The binder in this study covers a mixed surface on an ABM domain-containing protein from Chloroflexota: two helical stretches, the loop that follows the second, and a little of a neighboring strand. Greasy patches there are bordered by acidic side chains. The binder is an antibody Fv with a heavy chain (HC) and a light chain (LC), each numbered sequentially. No binding was measured here; structures and effects alike are computed predictions.

Target sequence: MICYTTTFLAVPGFEKEVMTILREHVKQSKKEQGLIASQAYRSETEPRRFFVYHVFTDSADNDVRRATKFYGEYILASLHGMFDTESLLMDRYQPITEVDSRHLKTTGA

Starting binder: VH: EVQLVESGGGLVQPGGSLRLSCAASGFTYDNLNMHWVRQAPGKGLEWVAYINEGIGKKYYADSVKGRFTISADTSKNTAYLQMNSLRAEDTAVYYCARLGFDMLNGNYYVYYWGQGTLVTVSS VL: DIQMTQSPSSLSASVGDRVTITCRASQSISRNLAWYQQKPGKAPKLLIYSASILESGVPSRFSGSRSGTDFTLTISSLQPEDFATYYCQQPRSIRPTFGQGTKVEIK

A model of the two together, with the target as the first chain:
Amino acid sequence: MICYTTTFLAVPGFEKEVMTILREHVKQSKKEQGLIASQAYRSETEPRRFFVYHVFTDSADNDVRRATKFYGEYILASLHGMFDTESLLMDRYQPITEVDSRHLKTTGA
Amino acid sequence: EVQLVESGGGLVQPGGSLRLSCAASGFTYDNLNMHWVRQAPGKGLEWVAYINEGIGKKYYADSVKGRFTISADTSKNTAYLQMNSLRAEDTAVYYCARLGFDMLNGNYYVYYWGQGTLVTVSS
Amino acid sequence: DIQMTQSPSSLSASVGDRVTITCRASQSISRNLAWYQQKPGKAPKLLIYSASILESGVPSRFSGSRSGTDFTLTISSLQPEDFATYYCQQPRSIRPTFGQGTKVEIK
Repeated sequence: MICYTTTFLAVPGFEKEVMTILREHVKQSKKEQGLIASQAYRSETEPRRFFVYHVFTDSADNDVRRATKFYGEYILASLHGMFDTESLLMDRYQPITEVDSRHLKTTGA
Repeated sequence: EVQLVESGGGLVQPGGSLRLSCAASGFTYDNLNMHWVRQAPGKGLEWVAYINEGIGKKYYADSVKGRFTISADTSKNTAYLQMNSLRAEDTAVYYCARLGFDMLNGNYYVYYWGQGTLVTVSS
Repeated sequence: DIQMTQSPSSLSASVGDRVTITCRASQSISRNLAWYQQKPGKAPKLLIYSASILESGVPSRFSGSRSGTDFTLTISSLQPEDFATYYCQQPRSIRPTFGQGTKVEIK
């Protein structure tokens, strides 16, 4: 299991467009084989800053290549002209706890 | 595996219209973010239009703005360029092209090109 | 828009020659520059992206370099199949732009 993280700054005035694309990305990411979880966040203290993570089932070299191609071709290419490419930071993490969706409880009823 | 195939080119008189198609295959995802690039005979490459389907935004070169319309139909994996009020200077081979992004180096590149379709505008 | 000024517009060379083509951006594009080869009747073929990284399958005789807004494509020893037109492109902006092209012809 491997987690990829990305952070970047939106170009000023494109924050809403970035949010639109990231929402669609998270929705469509469910189609990616081997993806366990994906979430996107906007910084509360730096409103142009965004954070995205993806958790994949495997950590083999093939999954790394697939993950970077998926993110590059689908997400970052779709953000063309909307983020500062020099602000992009990517990192890779091994989970130290299990990703368990059963901990997400029904609330409000 | 991944292919872009343009069609719809031909001979048309000035003031006429044509619709170009770019059929995409071998892509895994439901978006058709697509560029059109043209090349007049014996001339260089000129960017024409871009559609960002995910946000519904369309971008045009000044030379075609108001005359050309880019669109996409994801159910057919096809992008379109509607060309109206054609002029002699619009004579070119029209390519569709798709950009990728290299995460490791932080740069865009054109990932795929179609083979091109010829549009000839003459009296 | 970002203008790309490419030079020379054409050159004549012999097999085995070292060939250098330059491209200047009108403003900073960082390393966002690609080089393409185009043969008559064919679509452009990506040679180099990110200023200096060879696309898969491109011979090592091709290389790219950057100094500020100046970019260079070098063919270290020209081969018969390298006679073509070469274009630089900045894909950084949403409206990508191309250099005017350099035709490399047999001497």

In the model of the starting complex, HC I55 sat among target E17, T20, I21 and M82, while HC K57 formed a salt bridge with target E17. HC Y29 lay against target F70 and Y74. HC F101 filled a pocket lined by target G72, L76, F83, T85 and L88, and HC M103 reached target T68, Y71, L76 and M90. On the light chain, R92 paired with target E86 and I94 rested on target G81. Each design below is compared with the parent sequence, meaning the best design up to that point.

Design 1: HC I55R, F101V, Y108N and Y111K

The entry for HC I55R, F101V, Y108N and Y111K lists its predicted effect on binding as strongly unfavorable. In the parent sequence, I55 and F101 were both buried against largely nonpolar target surface, whereas Y108 and Y111 made no lasting contact. The variant could not be placed reliably on the target, so its new contacts cannot be described. A likely reason is that I55R put a positive charge where a greasy side chain had been, although the four substitutions were not separated. The parent sequence was kept.

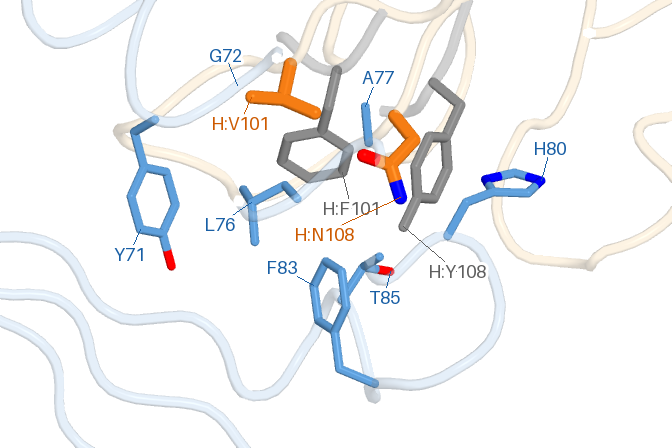
Close-up of HC F101V and Y108N near target Y71, G72, L76, A77, H80, F83 and T85, with the old side chains gray, the new ones orange and the target's residues blue. Throughout, dashed lines are the polar contacts of just the one model drawn; the text follows the consensus of the predictions, so the two can differ.

Design 2: HC Y50D and F101L

The predicted affinity of the HC Y50D and F101L variant for the target decreased greatly. Y50 had only grazed target A77, while F101 occupied its pocket between target G72, L76, F83, T85 and L88. Again the model gave no dependable placement. Leucine is nonpolar but lacks the aromatic ring of phenylalanine, which may matter in this pocket; the new acid at position 50 could equally have contributed. Neither substitution was carried forward.

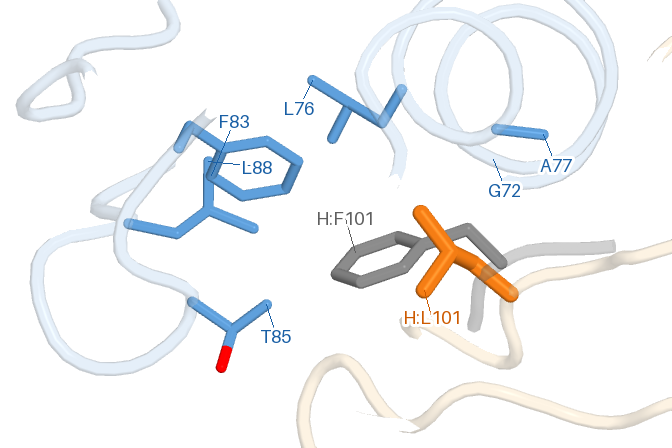
Close-up of HC F101L near target G72, L76, A77, F83, T85 and L88.

Design 3: HC L104S and Y111F

Entry: HC L104S and Y111F, binder against the target: predicted to be no real change from the parent sequence. Neither position made a steady target contact before or after substitution, which probably explains the neutral result. The one notable shift was on the light chain, where R92 exchanged its salt bridge with target E86 for one with target D84. Both are acidic, so the arginine kept a partner of opposite charge. The parent sequence stayed as it was.

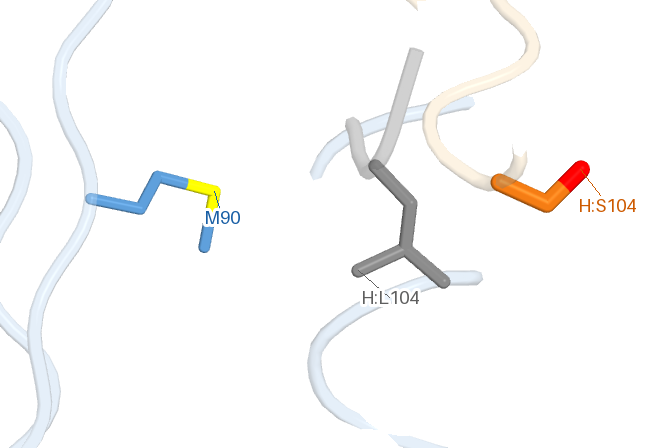
Close-up of HC L104S near target M90.

Design 4: HC L99P and M103V

The affinity of the HC L99P and M103V variant for the target is estimated to be higher than that of the parent sequence. P99 still lay against target H80, as L99 had. V103, shorter than methionine, kept its contact with target M90 but gave up T68, Y71 and L76. Elsewhere, the HC T28 backbone gained a hydrogen bond to target E73, and the HC Y109 side chain gained one to the backbone of L76. These added polar contacts may have outweighed the lost packing, but the two substitutions cannot be credited separately. Both were carried forward.

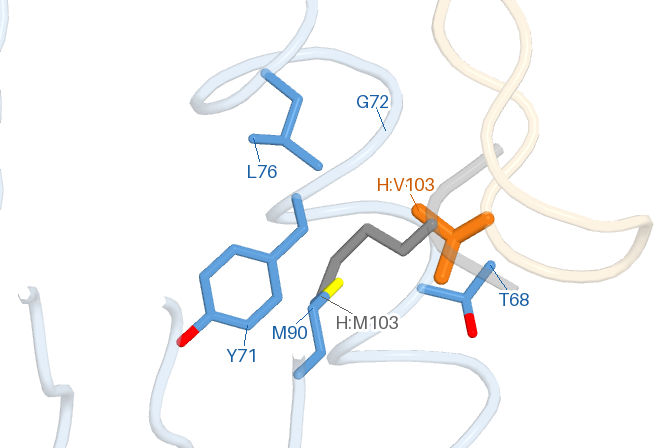
Close-up of HC M103V near target T68, Y71, G72, L76 and M90.

Design 5: HC G54I, F101Y and N107V

The entry for HC G54I, F101Y and N107V lists its predicted effect on binding as favorable. Glycine at position 54 had made no steady contact; I54 reached target I21 and E24. Y101 stayed in the pocket beside target G72, L76 and F83, though without F101's contacts to T85 and L88. V107 remained against target L88, where N107 had been. The gain may reflect the extra nonpolar surface supplied by I54 and V107, but the three arrived together. All three joined the parent sequence.

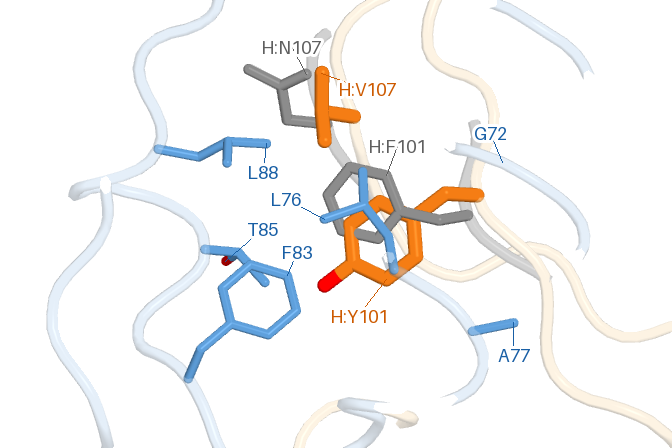
Close-up of HC F101Y and N107V near target G72, L76, A77, F83, T85 and L88.

Design 6: HC F27Y and Y101R, LC I94E

The predicted affinity of the HC F27Y and Y101R, LC I94E variant for the target decreased greatly. In the parent sequence, HC F27 lay against target E73, HC Y101 against G72, L76 and F83, and LC I94 against F14, G81 and M82. The variant had no trustworthy modelled placement. Two substitutions replaced side chains on mainly nonpolar surface with charged ones, a plausible cause, though their shares are unknown. All three were dropped.

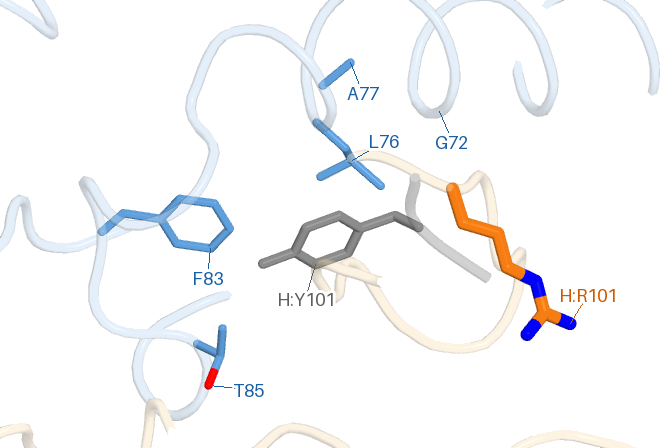
Close-up of HC Y101R near target G72, L76, A77, F83 and T85.

Design 7: HC Y29V, Y101R and Y111H

Entry: HC Y29V, Y101R and Y111H, binder against the target: a large predicted regression from the parent sequence. Y29 had been a busy residue, bonded to target E32 and E73 and lying against K69, F70 and Y74 as well. Y111 had a hydrogen bond to target H80. No reliable placement emerged for the variant. Valine cannot reproduce tyrosine's ring or its hydroxyl group, and R101 again brought charge to the pocket; either could be responsible. The parent sequence was retained.

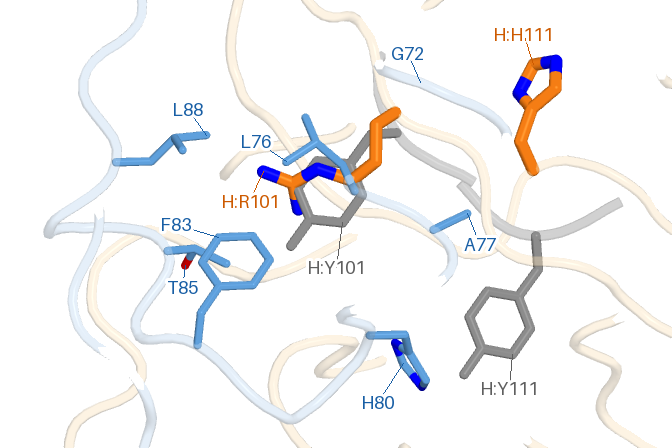
Close-up of HC Y101R and Y111H near target G72, L76, A77, H80, F83, T85 and L88.

Design 8: HC Y111F and LC S30N

The affinity of the HC Y111F and LC S30N variant for the target is estimated to be close to that of the parent sequence. F111 lost both the hydrogen bond and the packing that Y111 had made with target H80. LC N30 still lay against target E86, but without the hydrogen bond made by S30. The even outcome suggests that these polar contacts contributed little, or that their loss was offset in ways the contacts do not show. Neither substitution was adopted.

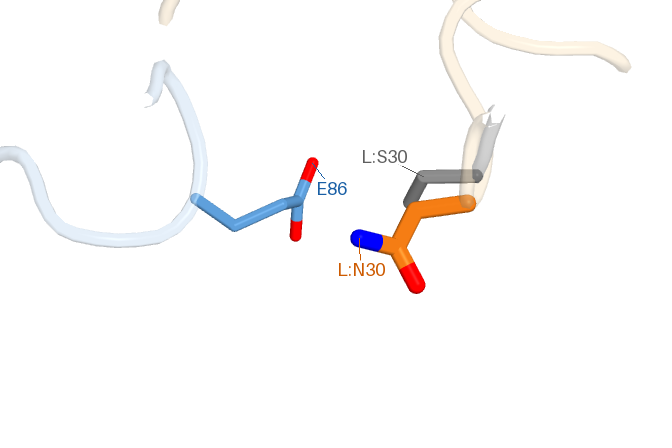
Close-up of LC S30N near target E86.

Design 9: HC N33F, G100V and V110K, LC N32D

The entry for HC N33F, G100V and V110K, LC N32D lists its predicted effect on binding as favorable. N33 had bonded to the backbone of target S78; F33 instead lay against A77 and S78. V100 made light contact with target G72 and E73, and K110 made none that lasted. LC D32 traded a hydrogen bond to target E86 for one to T85, despite sitting near the like charge of E86. The aromatic surface of F33 may suit A77, but this design does not isolate it. All four substitutions were carried forward.

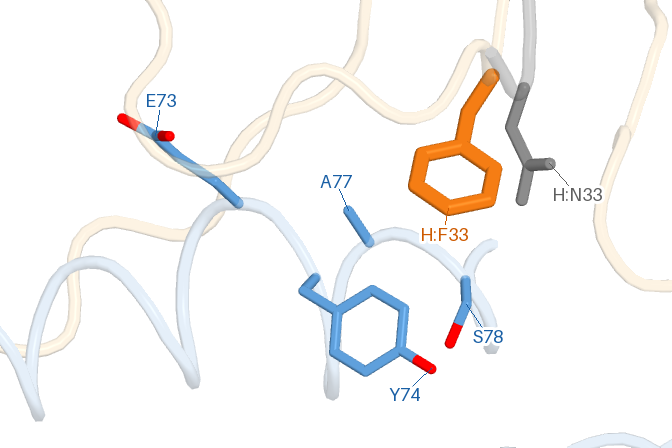
Close-up of HC N33F near target E73, Y74, A77 and S78.

Design 10: HC D30N, V100T, L104D and Y111F

The predicted affinity of the HC D30N, V100T, L104D and Y111F variant for the target was maintained. T100 gained a hydrogen bond to the backbone of target G72. In return, D104 kept only a faint contact with target T68, where L104 had packed, and F111 lost Y111's contacts with H80. HC Y101 also let go of H80, while HC H35 and Y50 took it up. Gains and losses may simply have balanced. Position 30 made no steady contact in either form. The parent sequence was unchanged.

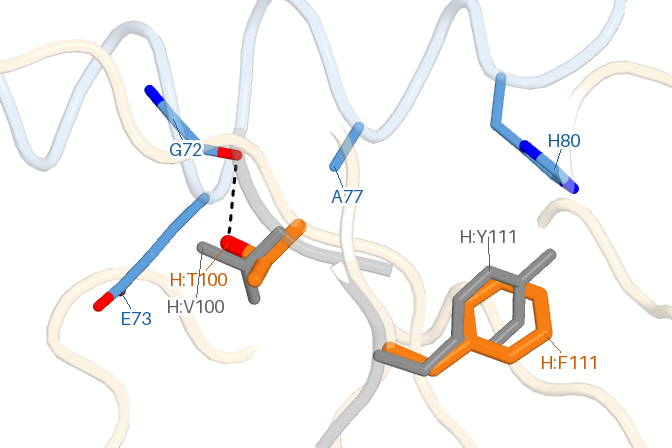
Close-up of HC V100T and Y111F near target G72, E73, A77 and H80.

Design 11: HC Y29K and Y101H, LC R92F

Entry: HC Y29K and Y101H, LC R92F, binder against the target: a large predicted regression from the parent sequence. K29 kept target F70 and Y74 but lost its links to E32 and E73. H101 stayed in the pocket yet no longer reached A77 or H80. LC R92 had formed salt bridges with target D84 and E86; F92 merely brushed G81. Losing that positive charge beside two acids is a likely contributor, but not one that can be separated from the others. None of the substitutions was kept.

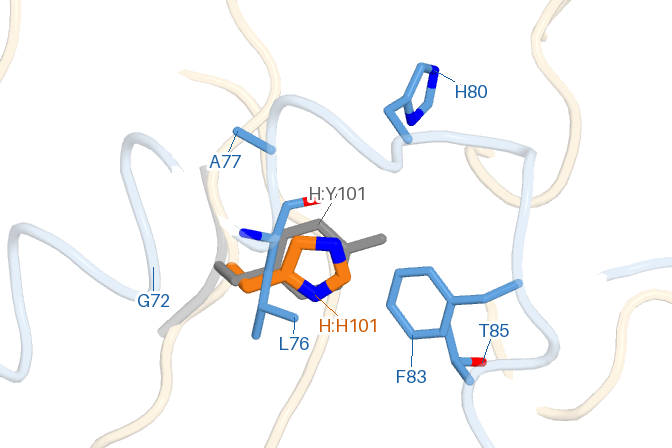
Close-up of HC Y101H near target G72, L76, A77, H80, F83 and T85.

Design 12: HC Y108S and Y109A

The affinity of the HC Y108S and Y109A variant for the target is estimated to be higher than that of the parent sequence. Position 108 made no steady contact before or after. Y109 had lain against target H80 and T85, whereas A109 scarcely met H80. Around them, HC H35 and Y50 both engaged H80, and HC V100 settled against E73. The smaller side chains may have allowed neighboring residues to fit better, though the contacts do not prove it. Both substitutions were carried forward.

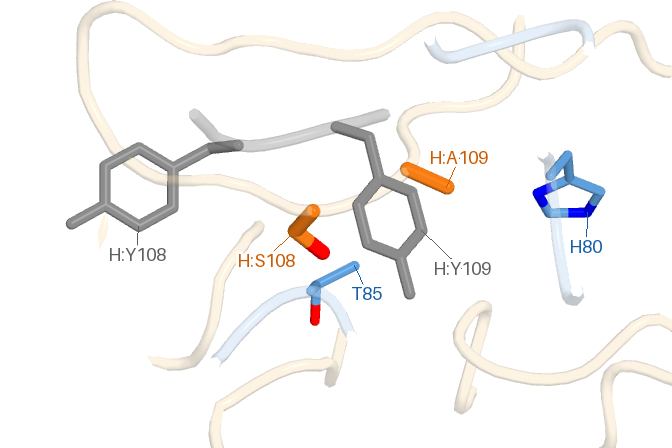
Close-up of HC Y109A and Y108S near target H80 and T85.

Design 13: HC F33H and Y50L, LC S30L

The entry for HC F33H and Y50L, LC S30L lists its predicted effect on binding as unfavorable. H33 bonded to the backbone of target A77 and lay against H80, replacing F33's packing on A77 and S78. L50 lost the contact Y50 had made with H80. LC L30 still met target E86. Exchanging an aromatic residue for an aliphatic one at position 50 may have weakened the hold on H80, but the three changes were not tested apart. The parent sequence was kept.

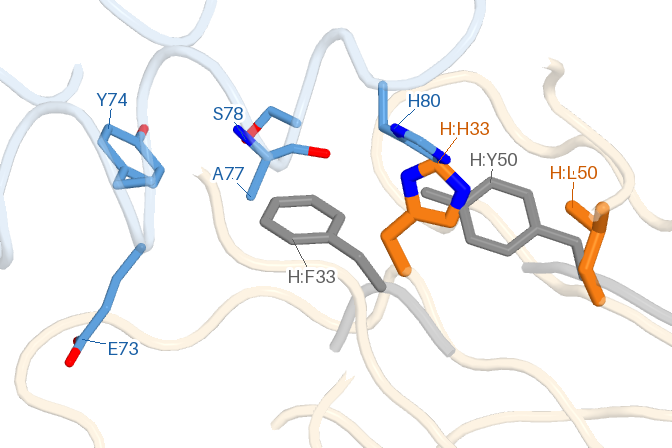
Close-up of HC F33H and Y50L near target E73, Y74, A77, S78 and H80.

Design 14: HC F33E, Y101F and Y111F, LC R92H

The predicted affinity of the HC F33E, Y101F and Y111F, LC R92H variant for the target decreased. E33 kept target S78 but lost A77. F101 held its place in the pocket without Y101's hydrogen bond to H80, and F111 packed against H80 more fully than Y111 had. LC H92 lost the salt bridge to target D84 and the hydrogen bond to T85, leaving a slight contact with G81. That lost ion pair is a reasonable suspect, among four changes made together. None was carried forward.

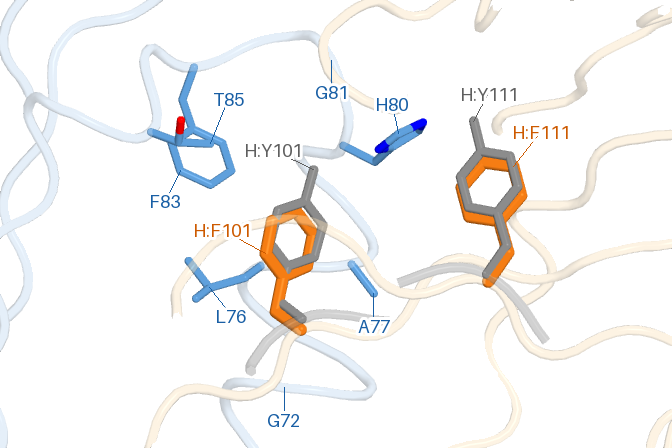
Close-up of HC Y101F and Y111F near target G72, L76, A77, H80, G81, F83 and T85.

Design 15: HC N31S, F33L and Y111R, LC S93N

Entry: HC N31S, F33L and Y111R, LC S93N, binder against the target: a large predicted regression from the parent sequence. S31 nearly lost target Y74, while L33 still lay against A77 and S78. R111 met H80 no more firmly than Y111 had, and LC N93 gained a backbone hydrogen bond with G81. HC H35 and Y50 both released H80. These modest shifts do not readily explain so large a drop. The parent sequence stood.

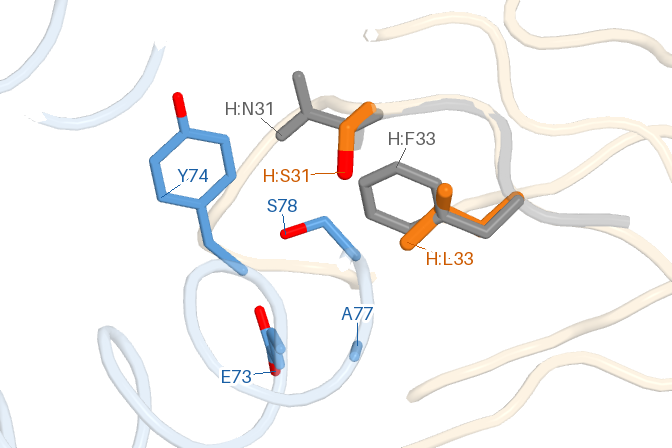
Close-up of HC F33L and N31S near target E73, Y74, A77 and S78.

The best design overall was therefore the one reached with HC Y108S and Y109A, which also carries the substitutions kept from designs 4, 5 and 9. It is predicted to bind far better than the starting binder, with a confidently modelled interface.

Final binder: VH: EVQLVESGGGLVQPGGSLRLSCAASGFTYDNLFMHWVRQAPGKGLEWVAYINEIIGKKYYADSVKGRFTISADTSKNTAYLQMNSLRAEDTAVYYCARPVYDVLNGVSAKYYWGQGTLVTVSS VL: DIQMTQSPSSLSASVGDRVTITCRASQSISRDLAWYQQKPGKAPKLLIYSASILESGVPSRFSGSRSGTDFTLTISSLQPEDFATYYCQQPRSIRPTFGQGTKVEIK

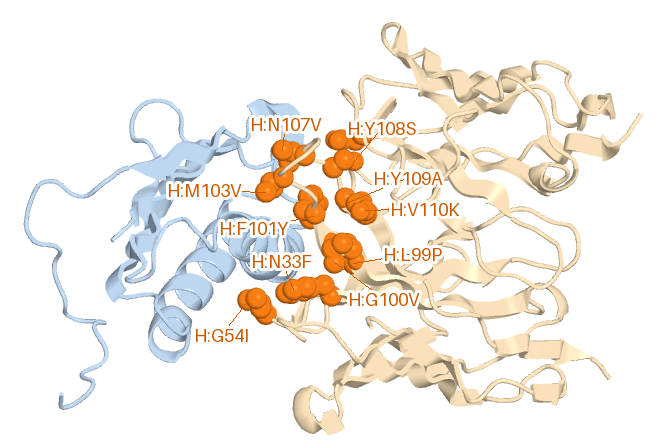
The whole final complex, with the target pale blue, the binder pale orange and the side chains that differ from the start shown as orange spheres.

What this target wants from a binder

The predictions favor an aromatic residue at HC 101, in the pocket around target G72, L76 and F83. Tyrosine is in the best design; valine, leucine, arginine and histidine appeared only in designs that fell far behind, always with other changes. At HC 33, beside target A77 and S78, phenylalanine is favored over the histidine, glutamate and leucine tried later, though never in isolation. HC Y29 is worth keeping for its many contacts around target E32 and E73, since both designs that replaced it failed badly in the predictions.

Nonpolar side chains suit HC 54 and 55, against target I21 and its neighbors, and HC 103 and 107, near M90 and L88. LC I94 does the same work beside target F14 and M82. Opposite the acids, a basic residue is favored at LC 92, near D84, and HC K57 pairs with E17, although that lysine was never varied.

Other positions look more forgiving. HC 104 accepted serine or aspartate, and HC 111 accepted phenylalanine in three designs with little predicted change. Small residues at HC 108 and 109 came with a gain. The clearest caution is against placing charge on the greasy parts of this surface: arginine at HC 55 or 101, or glutamate at LC 94, featured only in designs predicted to be much worse, even if no single substitution can be blamed with certainty.